The target is a NIPSNAP domain-containing protein.

Target sequence: MLTCIIRYDIDPTKRAAFEQYARNWGQCIPRNGADLIGYFSPREGSSTLAYGIYNIDDLAAYERYRASLAADPLGRENYEFAMTEKFIRAEDRTWLARVDQG

Starting nanobody, numbered sequentially: ELQLVESGGGLVQAGGSLTVSCAASGFTLSSYIMTWSRQAPGKERELVATITKRGQIAYADTVKGRFTISRDNAKNTLYLQMNSLKPEDTAMYYCARQEGPFVDNDYWGQGTQVTVSG

This is the structural model for those sequences.
Amino acid sequence: MLTCIIRYDIDPTKRAAFEQYARNWGQCIPRNGADLIGYFSPREGSSTLAYGIYNIDDLAAYERYRASLAADPLGRENYEFAMTEKFIRAEDRTWLARVDQG
Amino acid sequence: ELQLVESGGGLVQAGGSLTVSCAASGFTLSSYIMTWSRQAPGKERELVATITKRGQIAYADTVKGRFTISRDNAKNTLYLQMNSLKPEDTAMYYCARQEGPFVDNDYWGQGTQVTVSG
Repeated sequence: MLTCIIRYDIDPTKRAAFEQYARNWGQCIPRNGADLIGYFSPREGSSTLAYGIYNIDDLAAYERYRASLAADPLGRENYEFAMTEKFIRAEDRTWLARVDQG
Repeated sequence: ELQLVESGGGLVQAGGSLTVSCAASGFTLSSYIMTWSRQAPGKERELVATITKRGQIAYADTVKGRFTISRDNAKNTLYLQMNSLKPEDTAMYYCARQEGPFVDNDYWGQGTQVTVSG
């Protein structure tokens, strides 16, 4: 199992738009085959740091997920929303292994 | 102008090793998630290895322990070292730069053929 952490640098004047983007992914991600842990927007400290976090079983599952997501109209619309409104200034993806807590 | 140019493919006997390369131009390779995929005739393309901007790596189960992805930022080149090759590793090998969340937005090279005989 792989955990994908997406770290975002957002425009702090457009946090509400980022949060709608995150709610839309909250629908798309699970229905296309990934286990969404959650989306997290700034609360205290940084005004620009946000995260999206999901689990995927392996690279084969990830490949199927990206293909399935490409056919999801809300996913397409949400990507266009971000491209148009520019509330995300940068994003970075990291693959992690979940440490089993027993 | 973006280009991804794979090279180093060829014929190799089962159990042998081969390294393929992907030279990138028009962008900084380490600023993107880079991947190796392969496609055998009549089969779907398979994602075999990925390296993130931070250098974190994942492999398909079919190649774990045998293949190693790496990059040389000074040469702006991505590598796939393939050891213990099997006939089922025969495929066209492609590097790609990932562009956003959708598989069909990735930018792909032309591929290099690896043929494993025996």

All structures and outcomes below are computed by a model, and none has been measured.

## Step 1: Two CDR3 positions

What does Phe102Ser/Asp104Gly do to the binder?

Prediction: The pair is computed to be unfavorable. Phe102 lies among the target's Trp25, Leu69, Ala70, Gly75, Arg76 and Tyr79, and of these serine reaches only Leu69 and Ala70. Glycine also gives up Asp104's salt bridge to target Arg76. Either loss could matter, and the starting design remains the running best.

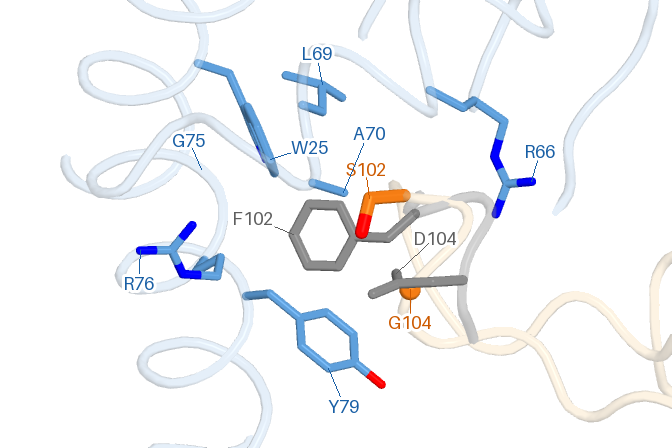
Phe102Ser/Asp104Gly near target Trp25, Arg76 and Tyr79, with old side chains gray, new ones orange and target residues blue. Each close-up shows one of several predicted models, with close polar atoms joined by dashes; the text goes by what most predictions agree on, which may be fewer bonds.

## Step 2: Edits in CDR2 and CDR3

How does Thr50Asn/Gly100Leu/Phe102Tyr fare?

Prediction: It is predicted to weaken binding greatly. The original residues meet the target at Leu59, Trp95, Arg66 and the patch around Trp25. The variant cannot be placed reliably, so there are no new contacts to explain the result.

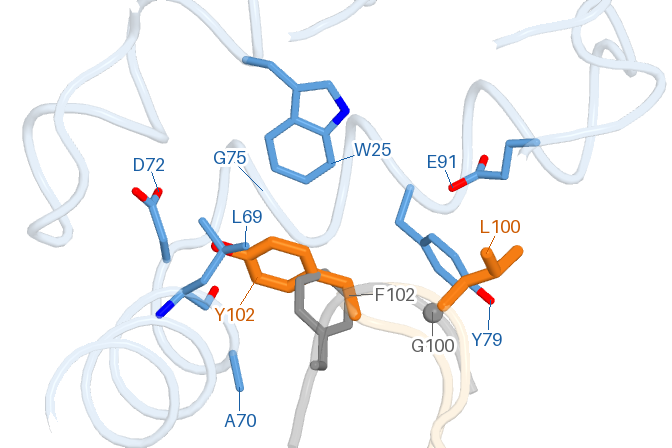
Phe102Tyr and Gly100Leu, overlaid on the earlier design's pose, near target Trp25, Leu69 and Tyr79.

## Step 3: A charge and a trim

What happens with Gln98Glu/Val103Ala?

Prediction: These edits are predicted to be beneficial, and both enter the running best. Glu98 keeps glutamine's hydrogen bond to target Tyr62, while its negative charge adds salt bridges to target Arg66 and Arg93. Ala103 gains a backbone-to-backbone hydrogen bond with Arg66, perhaps because a smaller side chain lets the loop settle closer.

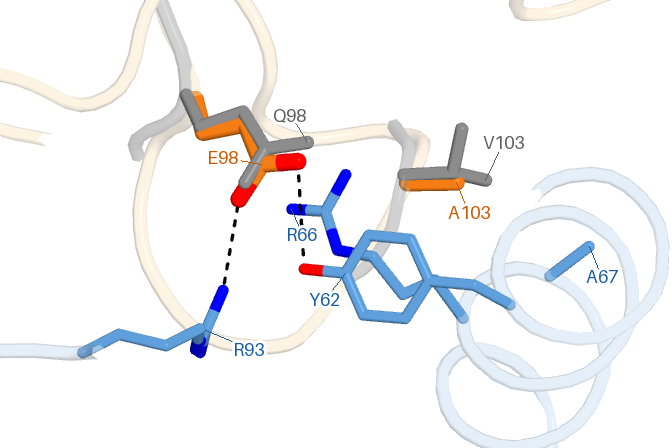
Gln98Glu/Val103Ala with target Tyr62, Arg66, Ala67 and Arg93.

## Step 4: Two larger side chains

How does the interface respond to Ala58Leu/Asp104Trp?

Prediction: The combination is predicted to be deleterious. Leu58 extends beyond target Leu59 to Leu2 and Trp95, but Trp104 trades the salt bridge with target Arg76 for a glancing contact with Ala70. The binder's Ala103 also loses its hold on target Arg66.

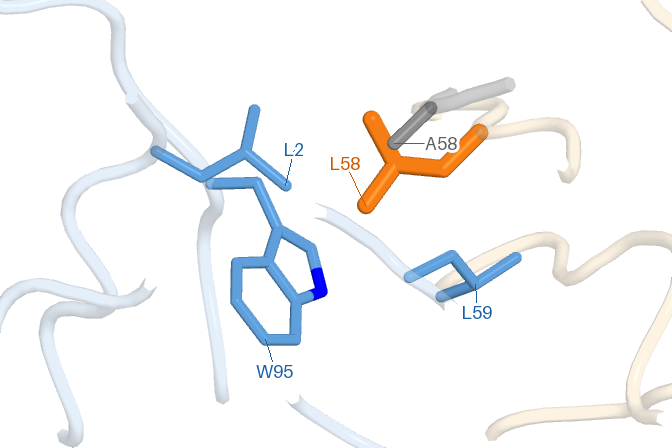
Ala58Leu with target Leu2, Leu59 and Trp95.

## Step 5: Nonpolar swaps in CDR3

What is the effect of Pro101Val/Ala103Val/Asn105Phe?

Prediction: This set is computed to be unfavorable. Val101 loses proline's contact with target Tyr79, although Phe105 now rests against that ring. Val103 lacks alanine's backbone hydrogen bond to target Arg66. The loop may fit less closely, but no single edit can be blamed.

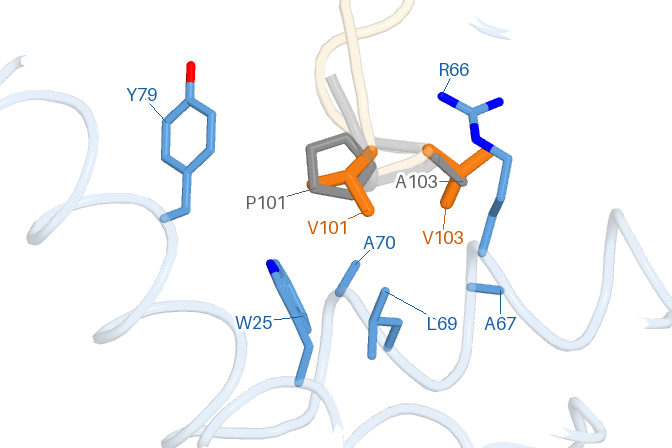
Pro101Val and Ala103Val near target Trp25, Arg66 and Tyr79.

## Step 6: A shorter acid

Does Glu99Asp make a difference?

Prediction: It is predicted to strengthen binding, and Asp99 joins the running best. Glutamate only grazes target Arg66, and aspartate only grazes target Tyr79, so the contacts do not explain the gain.

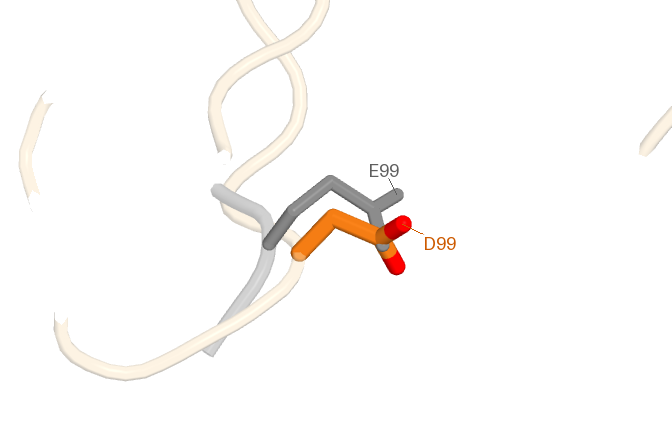
Glu99Asp, with no target residue close enough to be drawn.

## Step 7: Three charged positions

What follows from Arg54Asp/Glu98Asp/Asp106Glu?

Prediction: The trio is computed to be highly unfavorable. Asp54 loses arginine's salt bridge to target Asp92, and Glu106 loses aspartate's bridge to target Arg66. Asp98 keeps both bridges that glutamate makes. The binder's Pro101 also loses its contact with target Trp25 and its hydrogen bond to Arg66, suggesting a shift in CDR3.

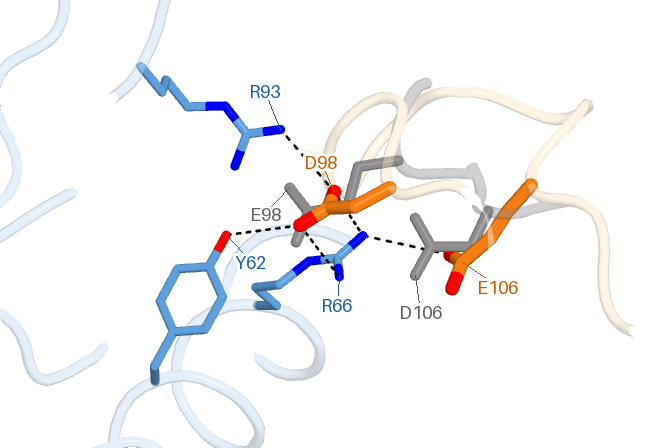
Glu98Asp and Asp106Glu with target Tyr62, Arg66 and Arg93.

## Step 8: Acid to amide

What does Glu98Gln do on its own?

Prediction: The reversal is predicted to weaken binding. Glutamine still hydrogen-bonds to target Tyr62 but cannot form the salt bridges to Arg66 and Arg93. Since the two side chains are nearly the same size, charge is the likely reason to keep Glu98.

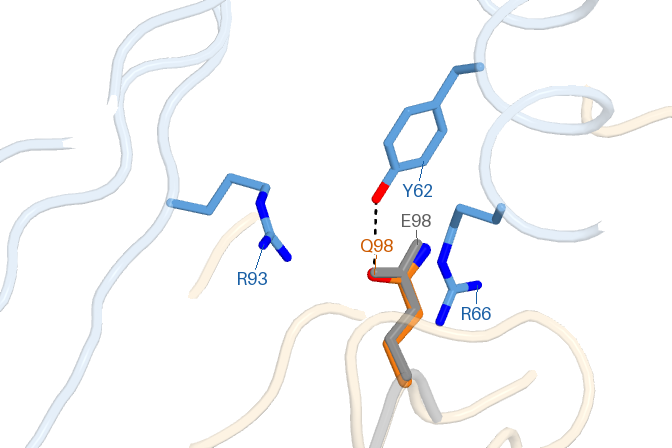
Glu98Gln with target Tyr62, Arg66 and Arg93.

## Step 9: Leucine at position 58

How does Ala58Leu fare alone?

Prediction: It is predicted to be neutral, so Ala58 stays. Leucine again adds contacts with target Leu2 and Trp95, while the binder's Leu47 and Glu98 sit less snugly against target Tyr62. This points to Asp104Trp as the likelier cause of the setback in step 4.

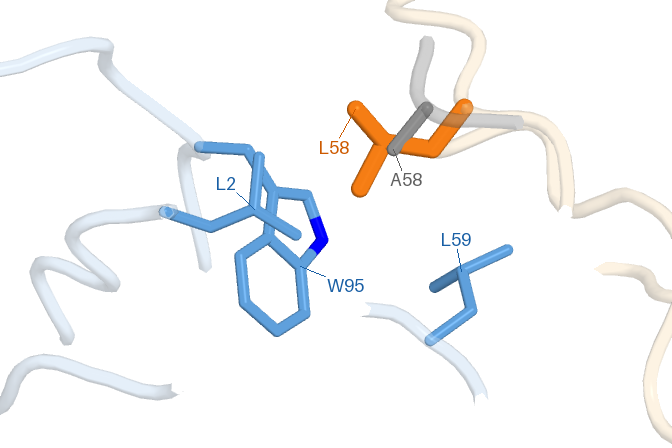
Ala58Leu beside target Leu2, Leu59 and Trp95.

## Step 10: Arginine to lysine

Does Arg54Lys change anything?

Prediction: The edit is computed to make little difference and is not kept. Lysine still touches target Asp92 but loses the salt bridge. It also avoids arginine's close approach to the positive target Arg7, so the two effects may cancel.

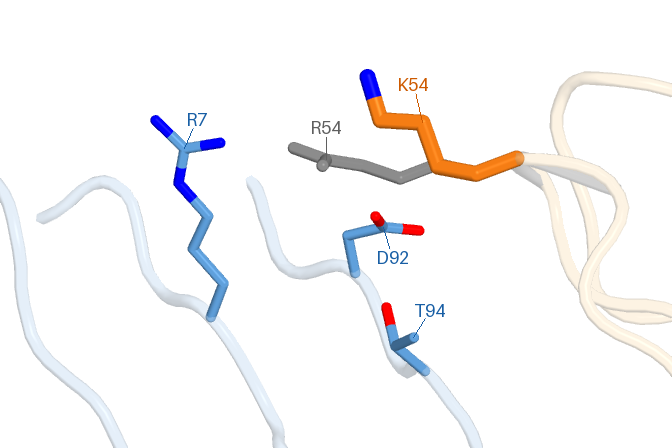
Arg54Lys with target Arg7, Asp92 and Thr94.

## Step 11: Two branched side chains

What comes of Gly100Leu/Phe102Ile?

Prediction: Together they are predicted to be strongly deleterious. Both positions keep their backbone hydrogen bonds to target Arg66, and Leu100 reaches target Tyr79. Ile102, however, loses the ring's contacts with target Trp25, Gly75, Arg76 and Tyr79. Being hydrophobic may not be enough here, though Leu100 could share the blame.

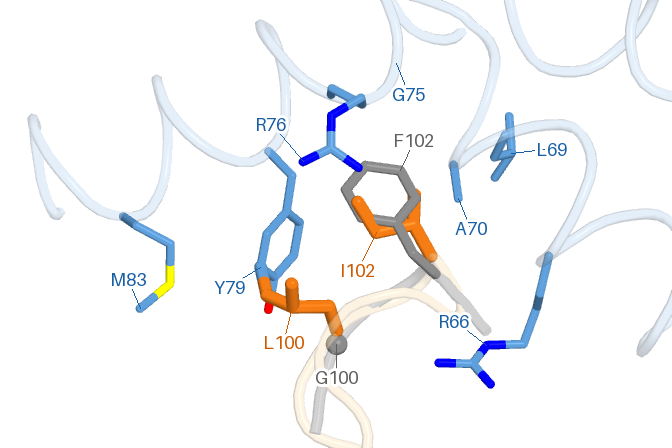
Gly100Leu/Phe102Ile near target Arg66, Leu69, Ala70 and Tyr79.

## Step 12: Three neighbors

How does the loop take Pro101Val/Phe102Tyr/Ala103Val?

Prediction: The variant is predicted to weaken binding sharply. Val101 loses target Tyr79, and Tyr102 loses target Trp25, Leu69 and Gly75. Neither Tyr102 nor Val103 keeps its backbone hydrogen bond to target Arg66, and the salt bridge from binder Asp104 to target Arg76 disappears too.

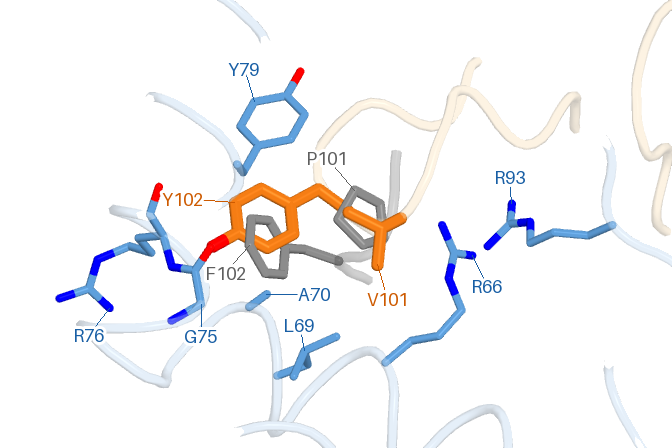
Phe102Tyr and Pro101Val near target Arg66, Arg76 and Tyr79.

## Step 13: Further along CDR3

What about Ala103Val/Asp104Glu/Asp106Trp?

Prediction: This combination is computed to be very unfavorable. Glu104 preserves the salt bridge to target Arg76. Val103 and Trp106 merely brush target Arg66, where their predecessors make a backbone hydrogen bond and a salt bridge. A looser grip on that arginine is a plausible cause.

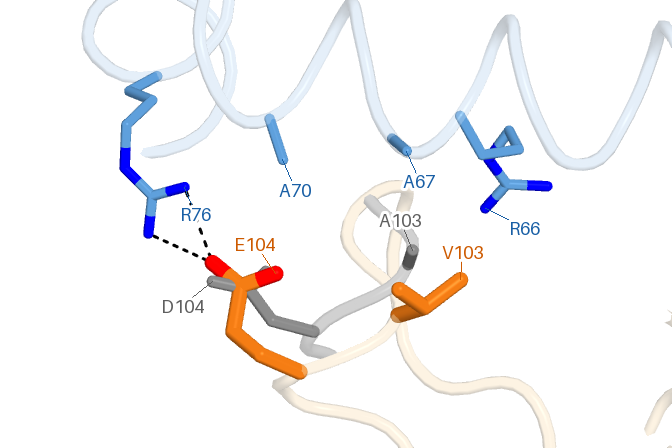
Ala103Val and Asp104Glu with target Arg66, Ala67, Ala70 and Arg76.

## Step 14: Lysine to arginine

What does Lys53Arg do in CDR2?

Prediction: The swap is predicted to be neutral, and Lys53 stays. Arginine keeps the hydrogen bond to the backbone of target Glu91 and adds a salt bridge to Asp92. Such a bridge may gain little because both charges must shed water to form it.

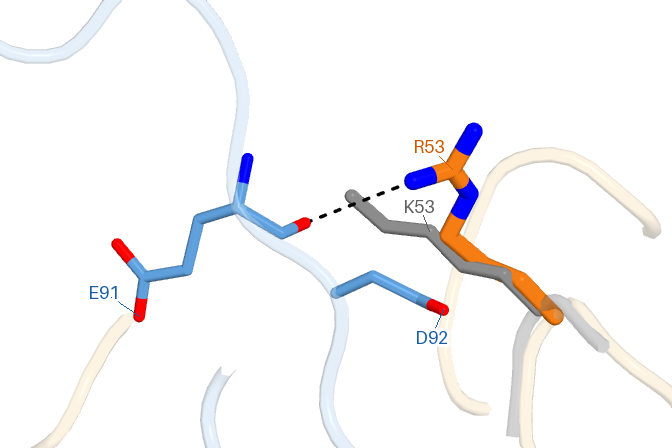
Lys53Arg with target Glu91 and Asp92.

## Step 15: One added hydroxyl

How does Phe102Tyr fare by itself?

Prediction: It is predicted to be severely deleterious. Tyrosine gains hydrogen bonds to the backbone of target Gly75 and Arg76 but loses Trp25, while binder Ala103 comes away from target Arg66 and Ala67. Accommodating the hydroxyl seems to displace both the ring and its neighbor.

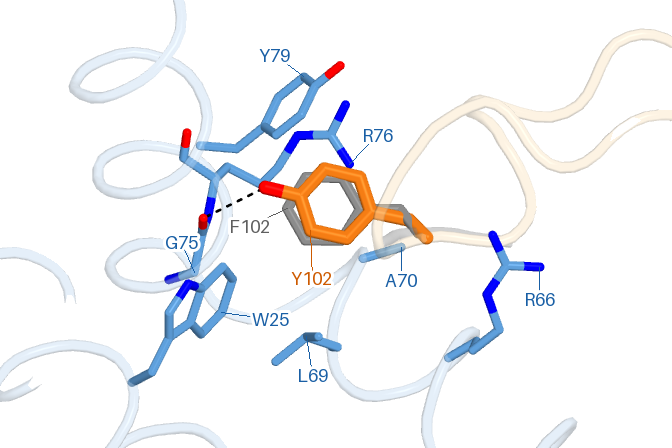
Phe102Tyr near target Trp25, Gly75, Arg76 and Tyr79.

## Step 16: An edit in each CDR

What is the result of Thr35His/Thr52Leu/Asn105Gln?

Prediction: The set is computed to be favorable, and all three edits enter the running best. Leu52 keeps threonine's contact with target Trp95 and adds Thr94. The longer Gln105 lies against target Tyr79 and hydrogen-bonds to it, where asparagine hardly reaches. Binder position 35 makes no lasting target contact before or after. The new contacts may explain the gain, but none of these edits is tested alone.

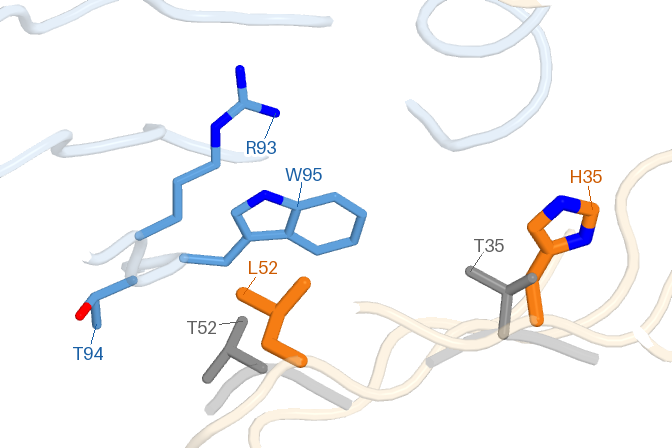
Thr52Leu and Thr35His with target Arg93, Thr94 and Trp95.

## Step 17: Tyrosine in a new setting

Does Phe102Tyr behave differently in the updated running best?

Prediction: Again it is predicted to weaken binding greatly. Tyrosine makes the same new hydrogen bonds and again loses target Trp25, while binder Ala103 loses target Ala67. Serine and isoleucine at 102 also miss Trp25, which suggests that this contact matters.

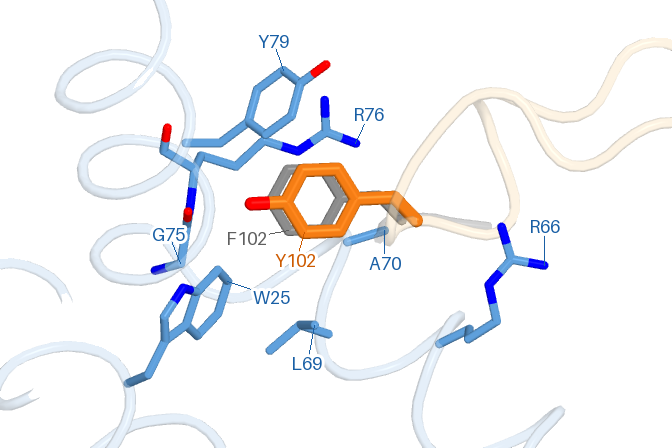
Phe102Tyr with target Trp25, Arg66, Arg76 and Tyr79.

## Step 18: Two swaps that keep their charge

Where does Lys53Arg/Asp106Glu leave the design?

Prediction: The pair is predicted to be neutral and is not carried forward. Arg53 hydrogen-bonds to the backbone of target Glu91, which lysine now only skims, and pairs with Asp92. Glu106 retains the salt bridge to target Arg66. Binder Gln105 loses its hydrogen bond to target Tyr79, possibly offsetting the gains.

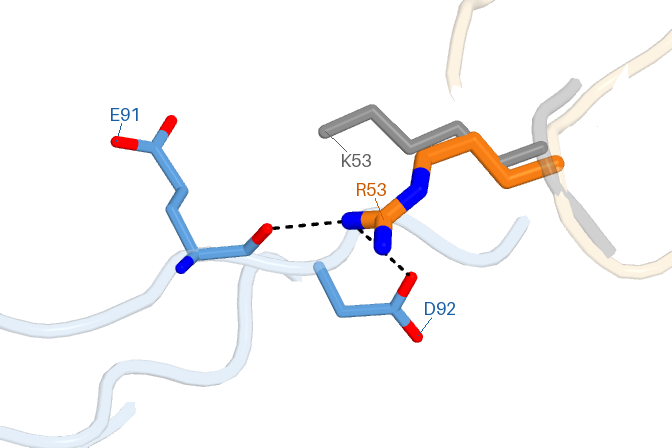
Lys53Arg beside target Glu91 and Asp92.

## What this target wants

The best design overall comes from step 16 and carries Thr35His/Thr52Leu/Gln98Glu/Glu99Asp/Val103Ala/Asn105Gln. It is computed to be far more favorable than the start, with a confidently modelled interface.

Final sequence: ELQLVESGGGLVQAGGSLTVSCAASGFTLSSYIMHWSRQAPGKERELVATILKRGQIAYADTVKGRFTISRDNAKNTLYLQMNSLKPEDTAMYYCAREDGPFADQDYWGQGTQVTVSG

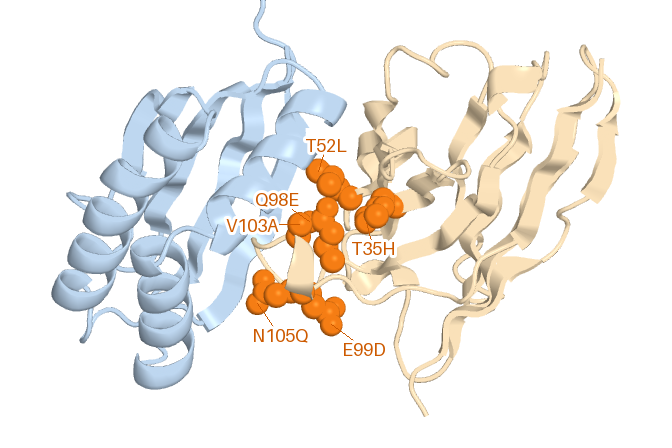
The final complex, with the target pale blue, the binder pale orange and side chains that differ from the start as orange spheres.

The predictions favor a CDR3 that fits closely against the target's helices. Phenylalanine at binder position 102 is the clearest preference, filling the patch lined by target Trp25, Leu69 and Tyr79. The binder's Gly100, Pro101, Phe102 and Ala103 all hydrogen-bond to target Arg66 through their backbones, and every variant that alters this stretch fares worse, though most carry several edits.

Acidic binder residues suit the target's arginines: Glu98 and Asp106 pair with Arg66, and Asp104 with Arg76. The evidence for charge is most direct at 98. Aspartate is also preferred to glutamate at 99, for reasons the contacts do not reveal.

In CDR2, Thr50, Leu52 and Ala58 offer nonpolar surface to the patch formed by target Leu59 and Trp95, with framework Leu47 alongside. Leu52 is favored as part of a set with His35 and Gln105, whose amide reaches target Tyr79. Binder positions 53 and 54 accept either lysine or arginine, and 58 tolerates leucine.

The predictions argue against tyrosine at 102 and against combinations that remove the acid at 104 or 106. Extra hydrogen bonds or bulk are not expected to help if they disturb the fit around target Trp25 and Arg66.